The binding site on the CGNR zinc finger domain-containing protein from Actinomycetes poses a problem of mixed chemistry: its largely helical surface sets leucines, valines and alanines among acidic and basic side chains. A binder must cover the nonpolar parts without leaving buried charges unpaired. Here a nanobody (VHH) was edited against this site. All structures were modelled, and whether an edit raised, lowered or preserved binding was decided by computation rather than measurement.

Target sequence: MSDIELGKSWTLADPQLAVALLSTLRLRDGELVDELADRDSVTRWLDEVLADRRRGAVARRDLVALRELLRNLLTEVVDGVALSPAVIATVNEVAARAPVTLVARVMRDGEVEVQATSKSTASDSVLAQLARSALSLLAAPDRDQLGLCRAPGCILFFLKHHPKQQWCSPGCGNRARVARHHSRHSRS

Starting nanobody: QVQLVESGGGLVQAGGSLRLSCAASGRTVSGAPMGWFRQAPGKEREFVAVVGYFGGYKDYAHSVKGRFTISRDNAKNTVYLQMNSLKPEDTAVYYCAVEVYNRGYLKYIYWGQGTQVTVSS

Residues are numbered sequentially along each chain, not by an antibody scheme. Edits always refer to the binder, and the parent sequence is the best design up to that point.

## Variant 1: position 54

The edit F54→W enlarged a CDR2 ring that lay against target D62, L66, L69, T90, V94 and R97, with a backbone hydrogen bond to R97. It was predicted to strengthen binding greatly and was carried forward. W54 lost that bond, but added contact with A65 and a hydrogen bond to D62. The indole probably filled this mostly nonpolar pocket better while offering its NH to the acid.

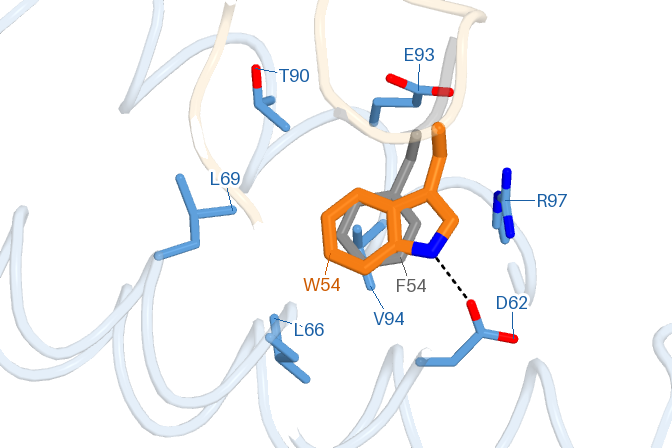
F54→W is shown with target D62, L66, L69, T90, V94 and R97, with the old side chain gray, the new one orange and target residues blue. Throughout, dashed lines are the polar contacts of just the one model drawn; the discussion ignores those that don't recur across predictions.

## Variant 2: positions 103, 105 and 106

R103→Y, Y105→R and L106→R were combined in CDR3. R103 had grazed target L27 and I155, Y105 had rested on R150, and L106 had no stable contact. For predicted binding, the combination was beneficial, and all three edits were kept. Y103 packed against target L25, L32, R71 and I155, while neither new arginine made lasting contact. An aromatic ring plausibly suited this greasy patch better than a positive charge, although no edit was isolated.

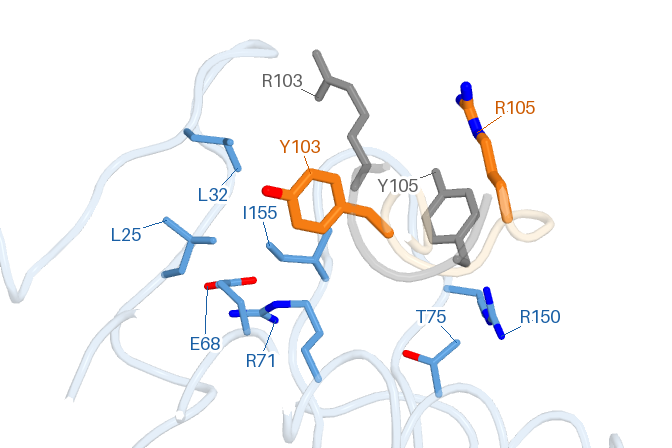
R103→Y and Y105→R are shown with target L25, L32, R71, R150 and I155.

## Variant 3: position 53

Y53→Q replaced a CDR2 ring that sat on target A65. This form was predicted to grip far less tightly and was discarded. No reliable bound arrangement emerged. A flexible, polar glutamine may have been a poor cover for the alanine, or a poor support for the loop bearing W54.

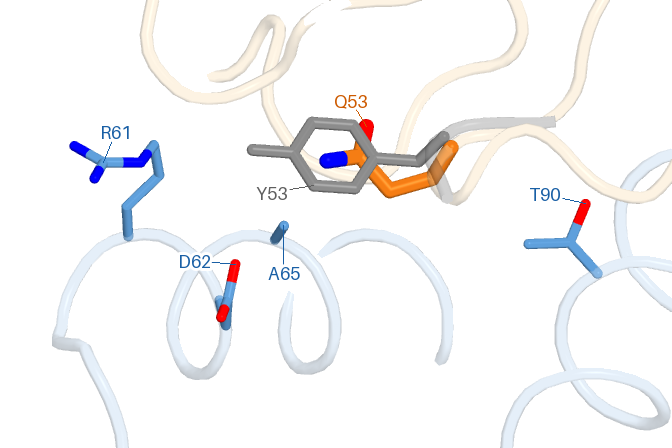
Y53→Q is shown with target R61, D62, A65 and T90.

## Variant 4: positions 31, 52 and 56

G31→Y, G52→A and G56→F gave side chains to three glycines. G31 had brushed target A65 and L69, G52 had brushed T90, and the G56 backbone had hydrogen-bonded to E93. Together the edits were a large setback for predicted binding and were dropped. The complex could not be modelled with confidence. Crowding or backbone strain was plausible, but could not be assigned to one position.

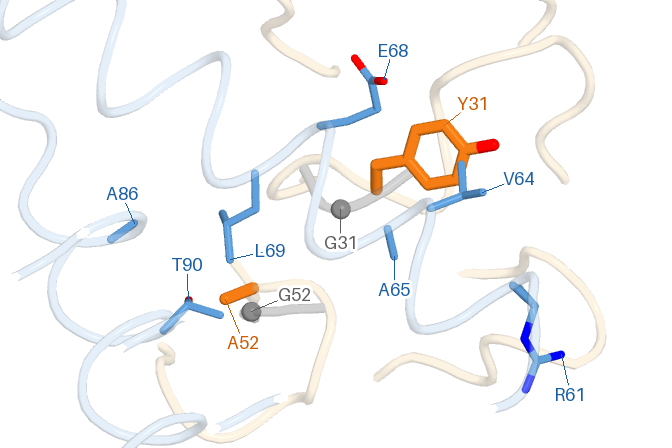
G31→Y and G52→A are shown with target A65, L69, A86 and T90.

## Variant 5: positions 56, 101 and 103

G56→Y, Y101→L and Y103→W were tested together. G56 had bonded to target E93, Y101 had lain on N72, T75 and E76, and Y103 on L25, L32, R71 and I155. The set sharply weakened predicted binding and was rejected. No dependable pose was found. Like variant 4, it put a ring in place of G56, a suggestive but unproven common cause.

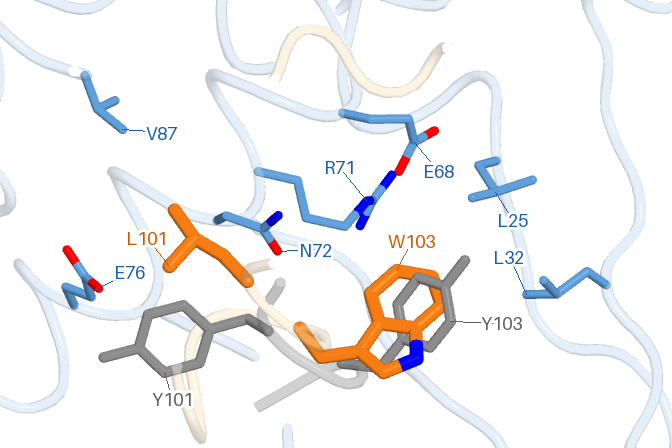
Y103→W and Y101→L are shown with target L25, L32, R71, N72 and E76.

## Variant 6: position 54

W54→L shrank the side chain nestled among target A65, L66, L69, T90, V94 and R97. For modelled binding, the edit was harmful, so W54 stayed. Leucine reached only T90 and E93. Binder Y57 gained contact with target P85, but G56 lost its bond to E93. Hydrophobicity alone apparently could not replace a broad ring.

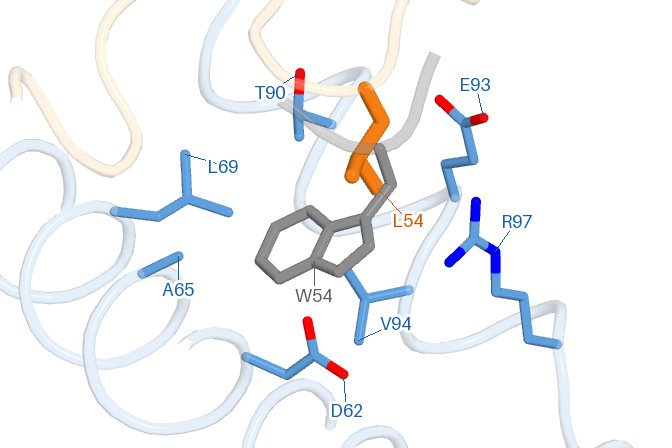
W54→L is shown with target A65, L69, T90, E93, V94 and R97.

## Variant 7: position 30

S30→D placed an acid in CDR1, where serine had only skimmed target V64, A65 and E68. This form was predicted to grip more tightly and became the parent sequence. D30 packed against target R61 and A65 and formed a salt bridge with R61, which also gained hydrogen bonds to binder framework residues N74 (backbone) and N77. The charge probably held the arginine where all three could engage it.

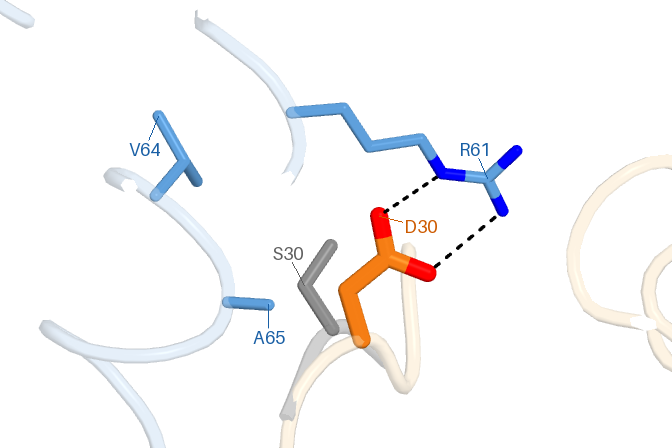
S30→D is shown with target R61, V64 and A65.

## Variant 8: position 54

W54→F restored the starting residue, replacing an indole that hydrogen-bonded to target D62 and touched A65, L66, T90, V94 and R97. It was a setback for predicted binding and was not kept. F54 contacted L66, L69, T90, V94 and R97, but neither D62 nor A65. Its smaller size and lack of a donor were likely reasons.

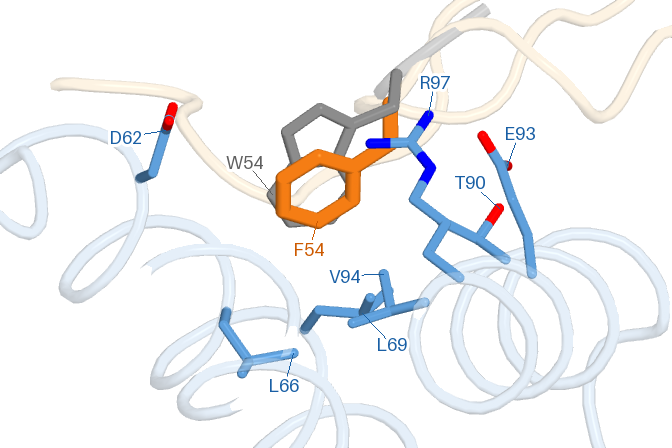
W54→F is shown with target D62, L66, L69, T90, V94 and R97.

## Variant 9: position 30

D30→N neutralized the residue that touched target A65 and paired with R61. The edit weakened predicted binding, and D30 was retained. N30 kept only the A65 contact, and hydrogen bonds from binder N77 to target R61 and from W54 to D62 disappeared. Since the two side chains are similar in shape, charge seemed to be what mattered.

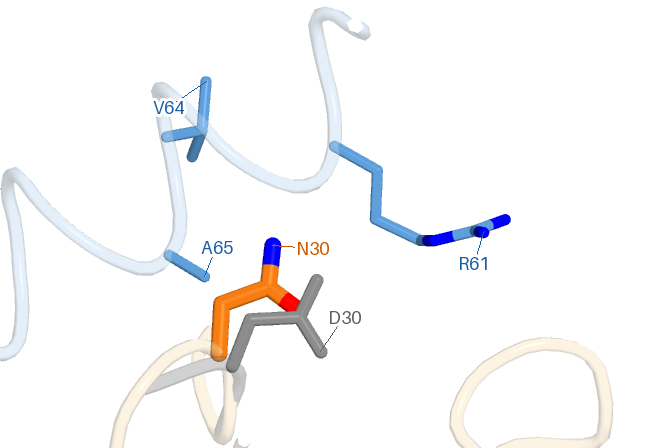
D30→N is shown with target R61, V64 and A65.

## Variant 10: position 106

R106→T shortened a CDR3 residue with no persistent target contact. For predicted binding, it was inconsequential, and the parent sequence stood. Threonine also made no steady contact, which probably explained the tolerance, although binder Y103 lost touch with target R71.

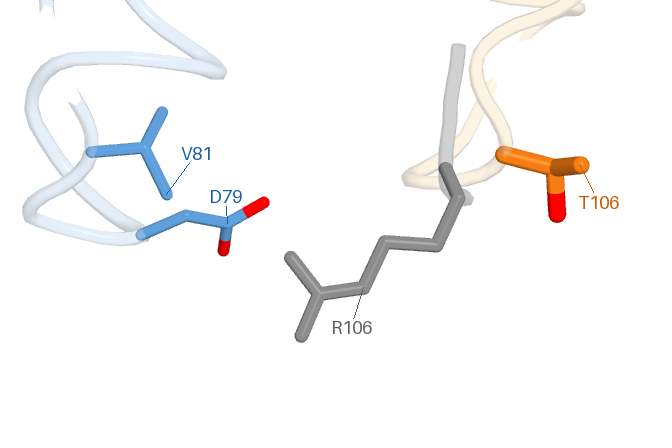
R106→T is shown with target D79 and V81.

## Variant 11: position 101

Y101→M removed a ring that packed on target N72, T75 and E76 and hydrogen-bonded to E76. This form was predicted to grip about as tightly and was not adopted. Methionine still covered N72 and T75, while binder K107 picked up contact with E76, perhaps compensating. The bond from W54 to target D62 also vanished, suggesting that it was not essential by itself.

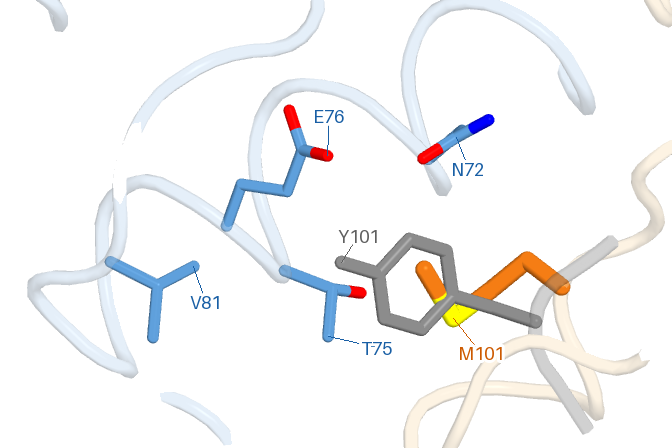
Y101→M is shown with target N72, T75 and E76.

## Variant 12: positions 53 and 104

Y53→F was paired with G104→D. Y53 had rested on target A65, and G104 had no stable contact. The pair was an improvement for predicted binding and entered the parent sequence. F53 still lay on A65 and D104 made no lasting contact, so the contacts did not explain the gain, and neither edit could be credited alone.

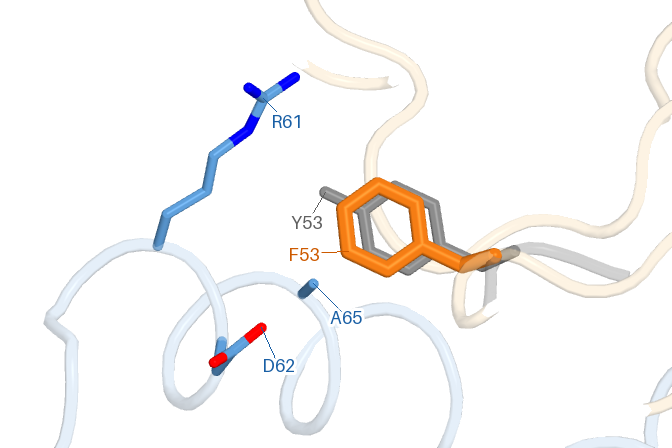
Y53→F is shown with target R61, D62 and A65.

## Variant 13: position 31

G31→L added bulk where CDR1 lightly touched target A65, L69 and T90. It greatly weakened predicted binding and was discarded. No trustworthy pose remained. Consistent with variant 4, the loop probably ran too close to the target helix for a large side chain, or needed glycine's backbone freedom.

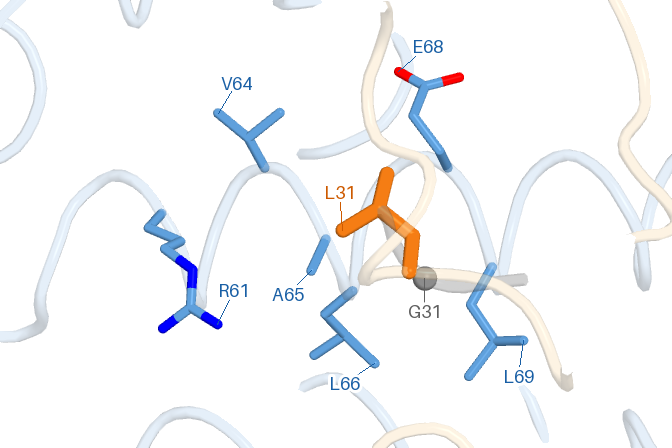
G31→L is shown with target A65, L66, E68 and L69.

## Variant 14: position 54

W54→F was tested in the updated parent sequence, where tryptophan bonded to target D62 and touched A65, L66, L69, T90 and V94. For predicted binding, it was harmful and was rejected. F54 kept most of these neighbours and gained packing and a backbone bond with R97, but lost the D62 bond and T90 contact. The larger, hydrogen-donating ring again appeared the better fit.

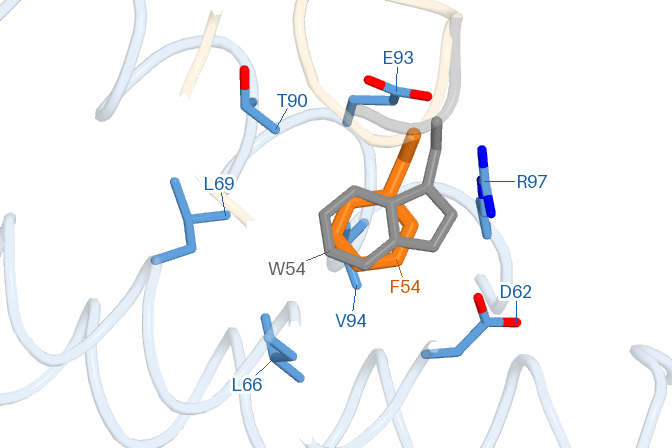
W54→F is shown with target D62, L66, L69, T90, V94 and R97.

## Variant 15: position 105

R105→Y reverted a residue that by now lay on target L148 and hydrogen-bonded to the backbone of C149 and C154. This form was predicted to grip about equally well, so R105 stayed. Tyrosine kept the L148 contact and C154 bond and added I155. Binder Y101 gained a backbone bond to target R71, while binder R27 came close to that like charge. Either residue at 105 could apparently supply packing and a donor.

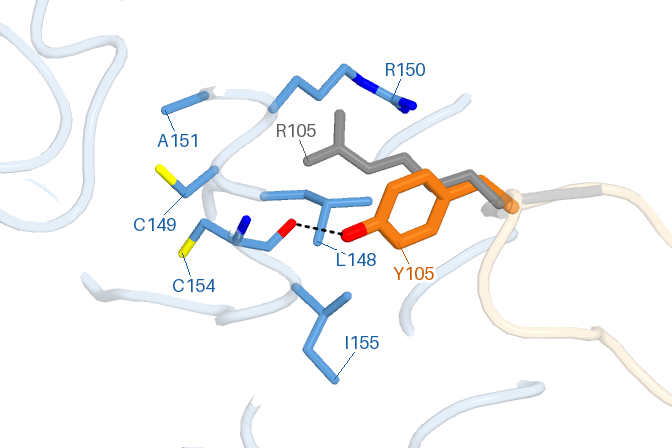
R105→Y is shown with target L148, C149, C154 and I155.

## Variant 16: positions 54, 103 and 105

W54→F, Y103→R and R105→Y restored three starting residues. W54 had occupied its pocket beside target D62, Y103 had touched L25, L32, R71 and I155 and bonded to E68, and R105 had engaged L148, C149 and C154. The combination was a large setback for predicted binding and was dropped. F54 traded the D62 bond for a backbone bond to R97, and R103 only grazed L32, R71 and I155. Y105 touched T75, L148, I155 and F157 and bonded to the I155 backbone. The loss exceeded that from W54→F alone, and R105→Y alone had been neutral, which implicated Y103→R without isolating it.

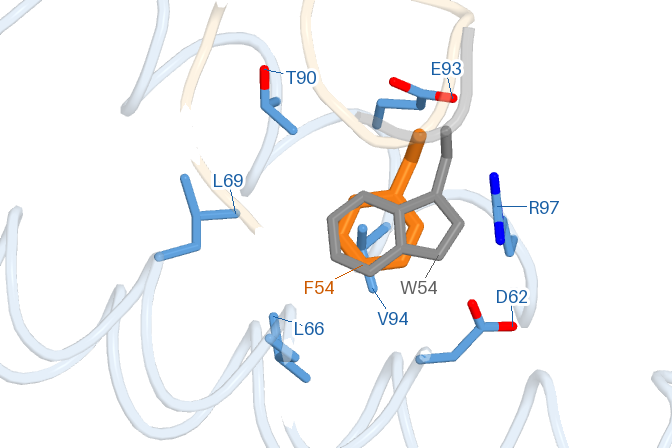
W54→F is shown with target D62, L66, L69, T90, V94 and R97.

## The resulting design

Variant 12 was the best overall, with a confidently modelled interface and far better predicted binding than the start. It carried S30→D, Y53→F, F54→W, R103→Y, G104→D, Y105→R and L106→R.

Final nanobody: QVQLVESGGGLVQAGGSLRLSCAASGRTVDGAPMGWFRQAPGKEREFVAVVGFWGGYKDYAHSVKGRFTISRDNAKNTVYLQMNSLKPEDTAVYYCAVEVYNYDRRKYIYWGQGTQVTVSS

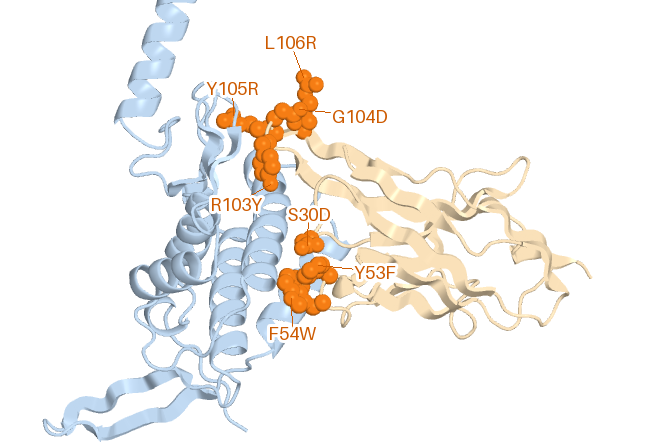
The whole final complex is shown with the target pale blue, the binder pale orange and side chains that differ from the start as orange spheres.

## What the target wants

The predictions favored tryptophan at binder position 54, spanning target L66, L69, T90 and V94 beside D62, and a negative charge at 30 to pair with target R61. They also favored a ring at 53 over target A65 and, on less direct evidence, tyrosine at 103 against target L25, L32 and I155. Positions 101, 105 and 106 each tolerated the one substitution tested alone.

The predictions disfavored smaller residues at 54, neutralizing 30, glutamine at 53 and bulk at 31. Glycine also appeared the safer choice at 52 and at 56, whose backbone bonded to target E93, although both were only changed alongside other edits.